Antibody Fv design against a DUF4258 domain-containing protein

The site poses a problem of mixed chemistry: a loop carrying both acidic and hydrophobic side chains lies beside strands that display aromatic rings and charges of either sign. A binder has to cover the nonpolar surface while finding partners for the polar groups it shields from water. The target is a DUF4258 domain-containing protein from the Terrabacteria group, and the binder is an antibody Fv.

Target sequence: MYYDRLVLSARFLRDIVSADFTPQDSRDILQALRVLDGQDDTPFVAVHRLEGDRTGAFAAEVSPTVRVTFEHLDGGQLQMLTCEKLA

Starting design: VH: EVQLLESGGDLIQPGGSLRLSCAASGVTDDDYSMSWVRQAPGKGLEWVSIITSKGKIYYADSVKGRFTISRDNSKNTLYLQMHSLRAEDTAVYYCARSDLGTTDAVWGKGTTVTVSS VL: DIVMTQSPSFLSASVGDRVTITCRASQGINRNLAWYQQKPGKAPKLLIQAASALESGVPSRFSGSGSGTEFTLTISSLQPEDFATYYCQQIYLPPSTFGQGTKVEIK

This is the structural model for those sequences.
Amino acid sequence: MYYDRLVLSARFLRDIVSADFTPQDSRDILQALRVLDGQDDTPFVAVHRLEGDRTGAFAAEVSPTVRVTFEHLDGGQLQMLTCEKLA
Amino acid sequence: EVQLLESGGDLIQPGGSLRLSCAASGVTDDDYSMSWVRQAPGKGLEWVSIITSKGKIYYADSVKGRFTISRDNSKNTLYLQMHSLRAEDTAVYYCARSDLGTTDAVWGKGTTVTVSS
Amino acid sequence: DIVMTQSPSFLSASVGDRVTITCRASQGINRNLAWYQQKPGKAPKLLIQAASALESGVPSRFSGSGSGTEFTLTISSLQPEDFATYYCQQIYLPPSTFGQGTKVEIK
Repeated sequence: MYYDRLVLSARFLRDIVSADFTPQDSRDILQALRVLDGQDDTPFVAVHRLEGDRTGAFAAEVSPTVRVTFEHLDGGQLQMLTCEKLA
Repeated sequence: EVQLLESGGDLIQPGGSLRLSCAASGVTDDDYSMSWVRQAPGKGLEWVSIITSKGKIYYADSVKGRFTISRDNSKNTLYLQMHSLRAEDTAVYYCARSDLGTTDAVWGKGTTVTVSS
Repeated sequence: DIVMTQSPSFLSASVGDRVTITCRASQGINRNLAWYQQKPGKAPKLLIQAASALESGVPSRFSGSGSGTEFTLTISSLQPEDFATYYCQQIYLPPSTFGQGTKVEIK
């Protein structure tokens, strides 16, 4: 998988192969990554700051049940931190 | 802290043209989108146009073909070029800014366009 | 275009009341919904992004919920400064349409 902007952490890579994700979840995650990377522009991805212990990080709401988190790197890259299945 | 200030609103006849400007000041990162949103007197908010951080441009159907959004990064200024103005374009025009394609977190004060004979 | 429908359009309430405003999208928009407050003569102010993420400096009596097509803004105990018009906006697909607004007035 080629990304210009995204840097995928080891944790993020372990998260995306979780058995908790359905095939549809995986498609939604990949599409959201394409938008965050700038390879695609729609649908827009909702992004917000995280609070508490994760201050400085951001969440992207991939679907009603899937969230990815990331942080900004120097030079405009994003380090993808986690991919989470929500209850 | 980013602040936005619109200008260029005026009283103009139907069929006329205006160019609105939105000057940004304060600390600016490189990864943001800019929008125009308008509000007719006594009415609700109407989305007009966006230019995304990657340079993609979208318009509401009501203005497509008549309005052109553009951005001059060297001046930190957003523009809305309006042609073929109609009475229904009468509104306060706001510029707004969002990061990473998210919600419009910063708004200008608005500039008033009145289209009347 | 995605149509956003708010209800009610108009609401009369007293200080201390719990106020609930709903917003319905004509198709699924995930959590790509924002809530704004607007007072007369002022620009809109962002309250909530991503359906439930409260903006910095916004009082905790404001909360948002929902995903997909149905969303709610709640003010747990209405204060005098909360009398305003509230708008939802979808930021899922352009055009990024707004709801028609909900005016909250003193009873």

Numbering runs sequentially along each chain, with binder residues marked heavy or light and all others belonging to the target. Every structure and effect described here comes from computational prediction, with nothing measured. The starting design serves as the first lead.

Mutant 1. The edits are light R31K and I91N. The arginine forms a salt bridge with E61 and hydrogen-bonds to the P64 backbone, but sits near the positive R67; the isoleucine grazes F44. Modelled in complex with the target, the mutant is seemingly a stronger binder, and it becomes the current lead. Lysine keeps the salt bridge and packing on E61 and P64, losing the backbone bond and the closeness to R67, while asparagine still grazes F44. Reduced repulsion may help, though neither edit is tested alone.

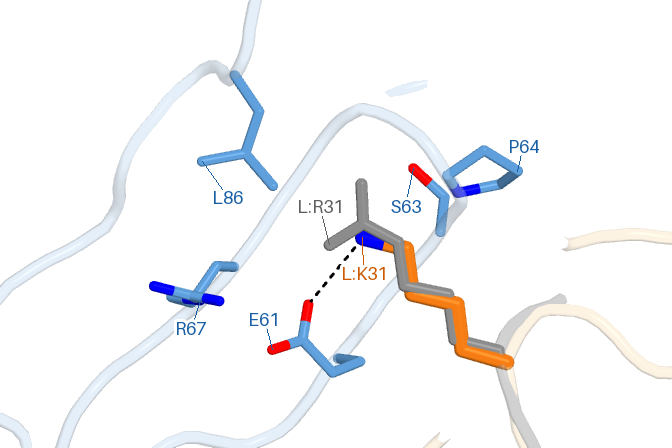
Light R31K, with the old side chain in gray, the new one in orange, and target E61, S63, P64 and R67 in blue. Here and below, any dashes link polar atoms that lie close in one sampled model; the text follows the consensus of the predictions, so the two can differ.

Mutant 2. Heavy K54W joins light N32W and A50Y. The lysine rests on G38 near R5, the asparagine hydrogen-bonds to the F44 backbone and contacts A46, and the alanine meets H48. Once these edits are considered, binding is expected to decrease sharply relative to the current lead. No reliable bound arrangement emerges, so new contacts cannot be read. Three large rings may simply need more room than the interface offers.

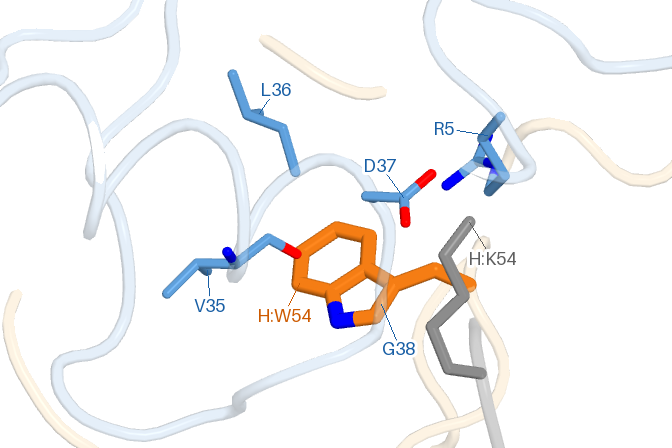
Heavy K54W beside target R5, V35, L36, D37 and G38.

Mutant 3. The edits are light L54E and Y92S. The leucine brushes E51, while the tyrosine lies against P43 and makes a backbone-to-backbone hydrogen bond with F44. Engineered into the current lead, the pair is predicted to loosen binding greatly. Serine retains the backbone bond but loses P43, and glutamate finds no stable partner. Lost ring-on-proline packing is a plausible cause, although placing an acid near E51 could also hurt.

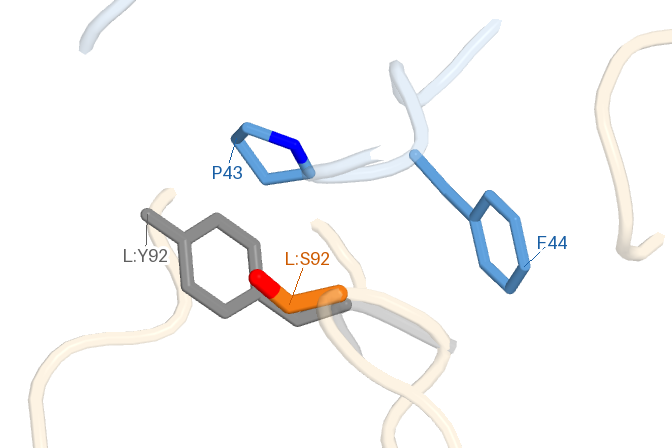
Light Y92S with target P43 and F44.

Mutant 4. Light N32P and A53P replace the asparagine bonded to the F44 backbone and an alanine resting on H48. Judged against the current lead, they confer much diminished predicted binding. The prolines still contact A46 and H48, respectively, but the F44 bond disappears, as does the salt bridge from light K31 to E61. Proline cannot donate a hydrogen bond, and its rigidity may also reshape these loops.

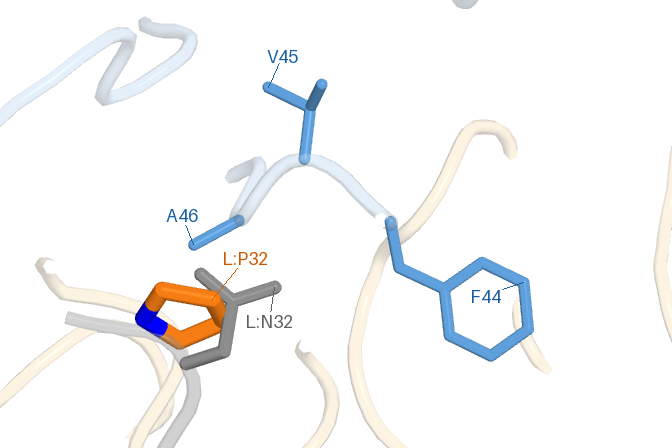
Light N32P with target F44, V45 and A46.

Mutant 5. Heavy K56S accompanies light N32G, N91S and L93I. Beforehand, the lysine contacts D41, light N32 bonds to the F44 backbone, light N91 grazes F44, and the leucine covers P43. The modelled mutant is seemingly a weaker binder than the current lead. Heavy S56 gains a hydrogen bond to D41 and isoleucine keeps P43, but glycine only skims A46. The missing F44 bond is again a reasonable suspect.

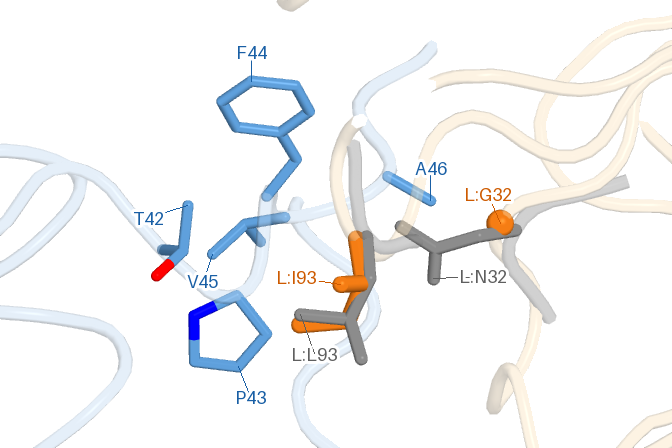
Light L93I and N32G along target T42 to A46.

Mutant 6. The edits are light N30M, N32L and L54R. Light N30 hydrogen-bonds to the E61 and V62 backbone, light N32 does so at F44, and the leucine brushes E51. With these edits included, binding is expected to fall far below that of the current lead. The prediction cannot place the binder with confidence. One possible reason is that nonpolar side chains leave the target backbone without its polar partners.

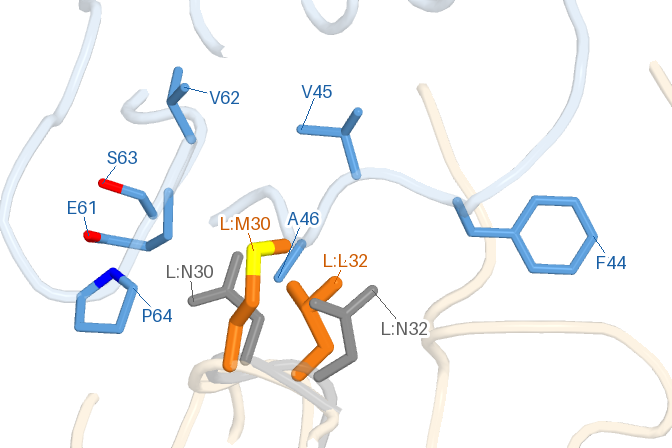
Light N30M and N32L, laid onto the earlier design's pose, near target F44 to A46 and E61 to P64.

Mutant 7. Heavy T52S comes with light N30L and N91D. Heavy T52 and light N91 each graze F44, while light N30 holds the E61 and V62 backbone. Built into the current lead, the edits are predicted to roughly preserve binding, and they are not kept. Leucine gives up the backbone bonds, serine loses touch with the target, and aspartate still grazes F44. Either those bonds are dispensable, or new packing by heavy Y58 on D41 and heavy T102 on V47 and H48 may compensate.

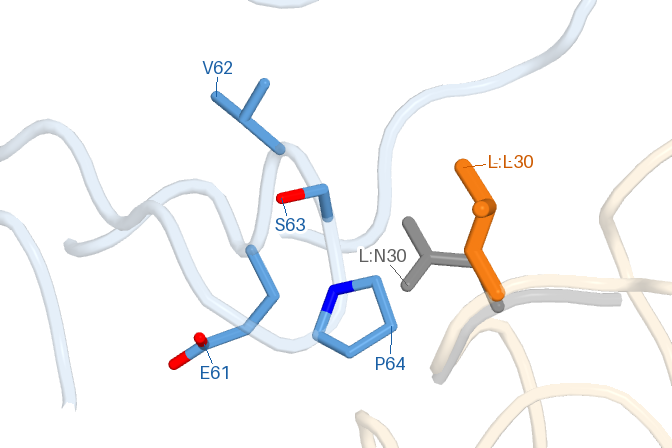
Light N30L with target E61, V62, S63 and P64.

Mutant 8. The edits are heavy S33N, L100V, G101T and T103G. Of the old residues, only the leucine has steady contacts, at this stage with R49 and F58. Judged against the current lead, the set confers improved predicted binding and is carried forward. Heavy T101 lies against R5 and L78 and hydrogen-bonds through its backbone to H72; the other new residues make only glancing contact. Heavy T52 now engages D41 and F44, although heavy Y58 loses its D41 bond and light N30 its E61 bond. The gain may reflect a reseating of the heavy loops as a group.

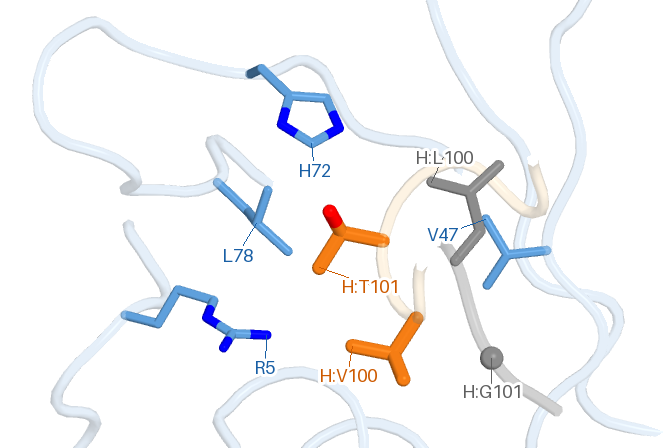
Heavy G101T and L100V, with the old binder laid onto the new pose, near target R5, V47, H72 and L78.

Mutant 9. Light N91Y and P94S replace an asparagine grazing F44 and a proline nestled against T42 and F44. In the modelled complex, this mutant appears a much weaker binder than the current lead. Tyrosine reaches A46, but serine scarcely meets F44, and light Q49 leaves H48. Losing the proline's packing and stiffness could explain the drop, as could the tyrosine's added bulk.

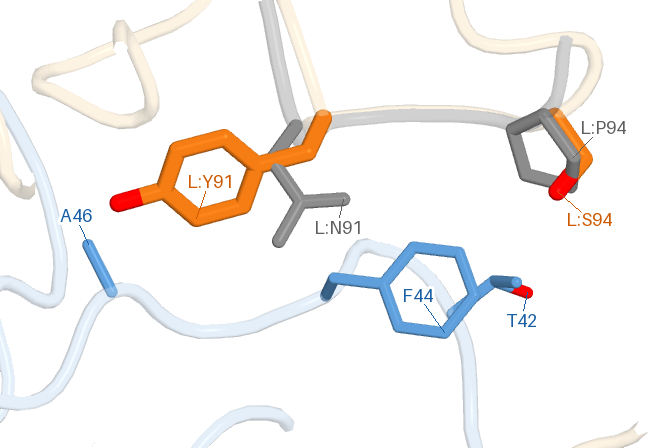
Light P94S and N91Y with target T42, F44 and A46.

Mutant 10. The edits are heavy D104K and light A53Y. The aspartate forms a salt bridge with R49, and the alanine rests on H48. Once both are considered, binding is expected to decrease relative to the current lead. Lysine has no lasting contact, while tyrosine stays on H48. Reversing the charge opposite R49 is the likelier cost, though the ring may contribute.

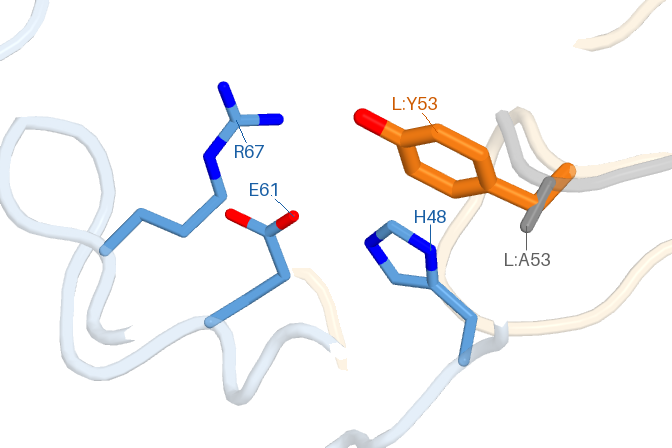
Light A53Y with target H48, E61 and R67.

Mutant 11. Heavy T52L and G103I join light Y92F and S96G. The threonine hydrogen-bonds to D41 and contacts F44, the tyrosine engages P43 and F44, and the glycine and serine skim V47 and F44, respectively. Engineered into the current lead, the edits loosen computed binding. Phenylalanine keeps the tyrosine's contacts, and leucine retains packing without the D41 bond; the other new residues make no steady contact. Heavy T101 also loses H72 and L78, so both a missing hydroxyl and a disturbed CDR-H3 loop are possible causes.

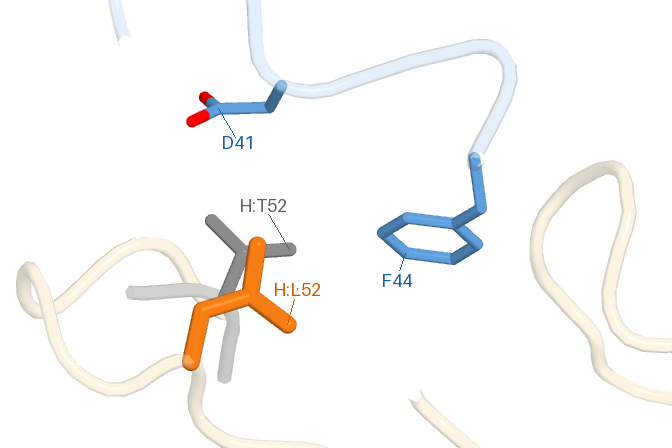
Heavy T52L with target D41 and F44.

Mutant 12. The edits are heavy K54R and I57T. The lysine touches G38 near R5, and the isoleucine has no regular partner. Modelled with the target, the mutant is seemingly no different as a binder, so the current lead stays. Arginine gains a salt bridge to D41 and hydrogen bonds to the G38 and Q39 backbone, while heavy T52 loses F44. The richer contacts do not explain the level result.

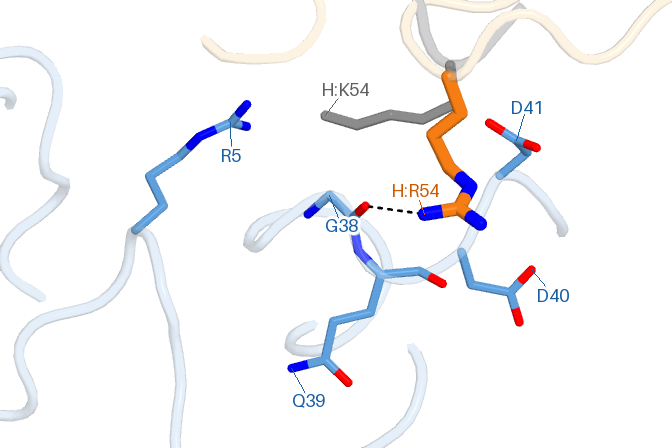
Heavy K54R with target R5 and G38 to D41.

Mutant 13. Light K31Y, N32V and N91S replace the lysine paired with E61, the asparagine bonded to the F44 backbone, and the asparagine grazing F44. Against the current lead, they confer greatly diminished predicted binding. Tyrosine spreads over E61, S63 and P64, and valine meets A46, but the salt bridge and backbone bond are gone. As in mutant 4, packing seems a poor substitute for these polar interactions.

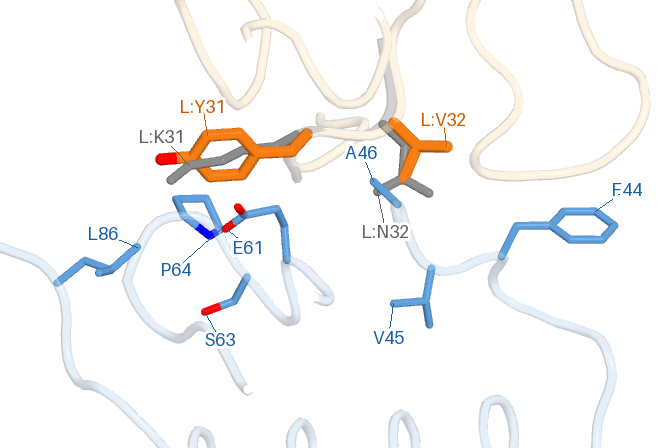
Light K31Y and N32V near target F44, A46, E61, S63 and P64.

Mutant 14. The edits are heavy M34D, S53R and A105V, all at positions without persistent target contact. With them in place, binding is expected to increase relative to the current lead, which this mutant replaces. Arginine hydrogen-bonds to the V35 backbone despite lying near R5, while aspartate and valine stay off the target. Heavy I50 gains F44, and heavy K54 shifts its packing from G38 to Q39 and D40. The arginine's reach may help, but indirect effects of the other edits cannot be excluded.

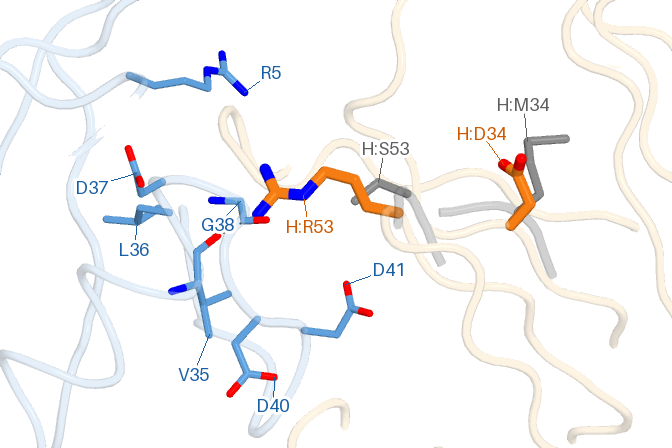
Heavy S53R and M34D, shown with target R5, V35 to G38, D40 and D41.

Mutant 15. The edits are heavy R53T, T101F and G103T. The arginine bonds to the V35 backbone, the threonine engages H72 and L78, and the glycine skims V47. Introduced into the current lead, they are predicted to loosen binding. Heavy F101 contacts H72 without the hydrogen bond, heavy T103 meets V47 and F58, and heavy T53 loses the target. The heavy D31 salt bridge to R5 and the heavy T52 bond to D41 also vanish, suggesting that added packing fails to repay the polar losses.

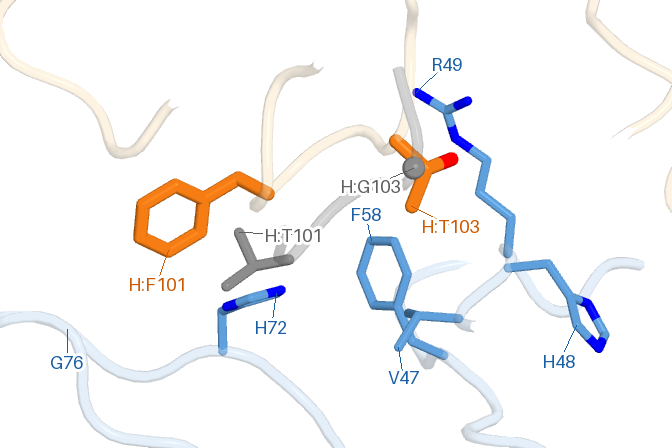
Heavy T101F and G103T, with the old binder laid onto the new pose, near target V47, R49, F58 and H72.

The best design overall is mutant 14, carrying light R31K and I91N with heavy S33N, M34D, S53R, L100V, G101T, T103G and A105V. Its predicted binding is far better than that of the starting design, and its interface is modelled with confidence.

Final design: VH: EVQLLESGGDLIQPGGSLRLSCAASGVTDDDYNDSWVRQAPGKGLEWVSIITRKGKIYYADSVKGRFTISRDNSKNTLYLQMHSLRAEDTAVYYCARSDVTTGDVVWGKGTTVTVSS VL: DIVMTQSPSFLSASVGDRVTITCRASQGINKNLAWYQQKPGKAPKLLIQAASALESGVPSRFSGSGSGTEFTLTISSLQPEDFATYYCQQNYLPPSTFGQGTKVEIK

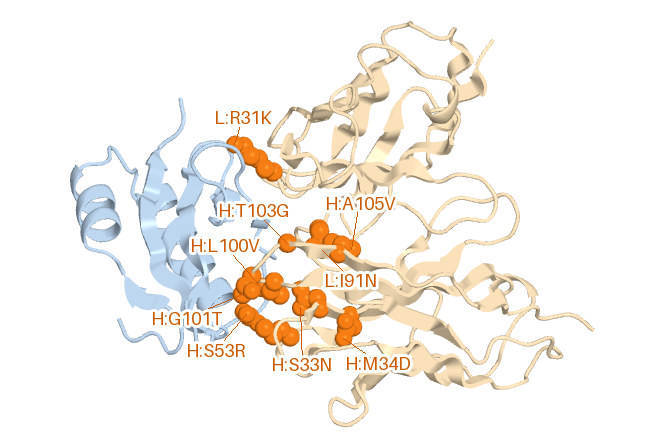
The final complex, with the target in pale blue, the binder in pale orange, and side chains that differ from the start as orange spheres.

Because every mutant combines edits, preferences at single positions remain inferences. On the light chain, the predictions favor a lysine at 31 facing E61, an asparagine at 32 for the F44 backbone, an aromatic ring at 92 over P43, and a proline at 94 against T42 and F44. Alanines at light 50 and 53 suffice beside H48. Every mutant replacing light N32 fares worse, whereas light N30 appears more negotiable.

On the heavy chain, the predictions favor acids at 31 and 104 opposite R5 and R49, a threonine at 52 for D41 and F44, and a long hydrogen-bond donor at 53 reaching V35. Compact residues suit heavy 101 and 103, with the former seated against H72 and L78. The predictions disfavor crowding the interface with large rings, putting prolines at light 32 and 53 together, reversing the charge facing R49, and trading the polar links to E61's side chain, F44 or D41 for hydrophobic bulk.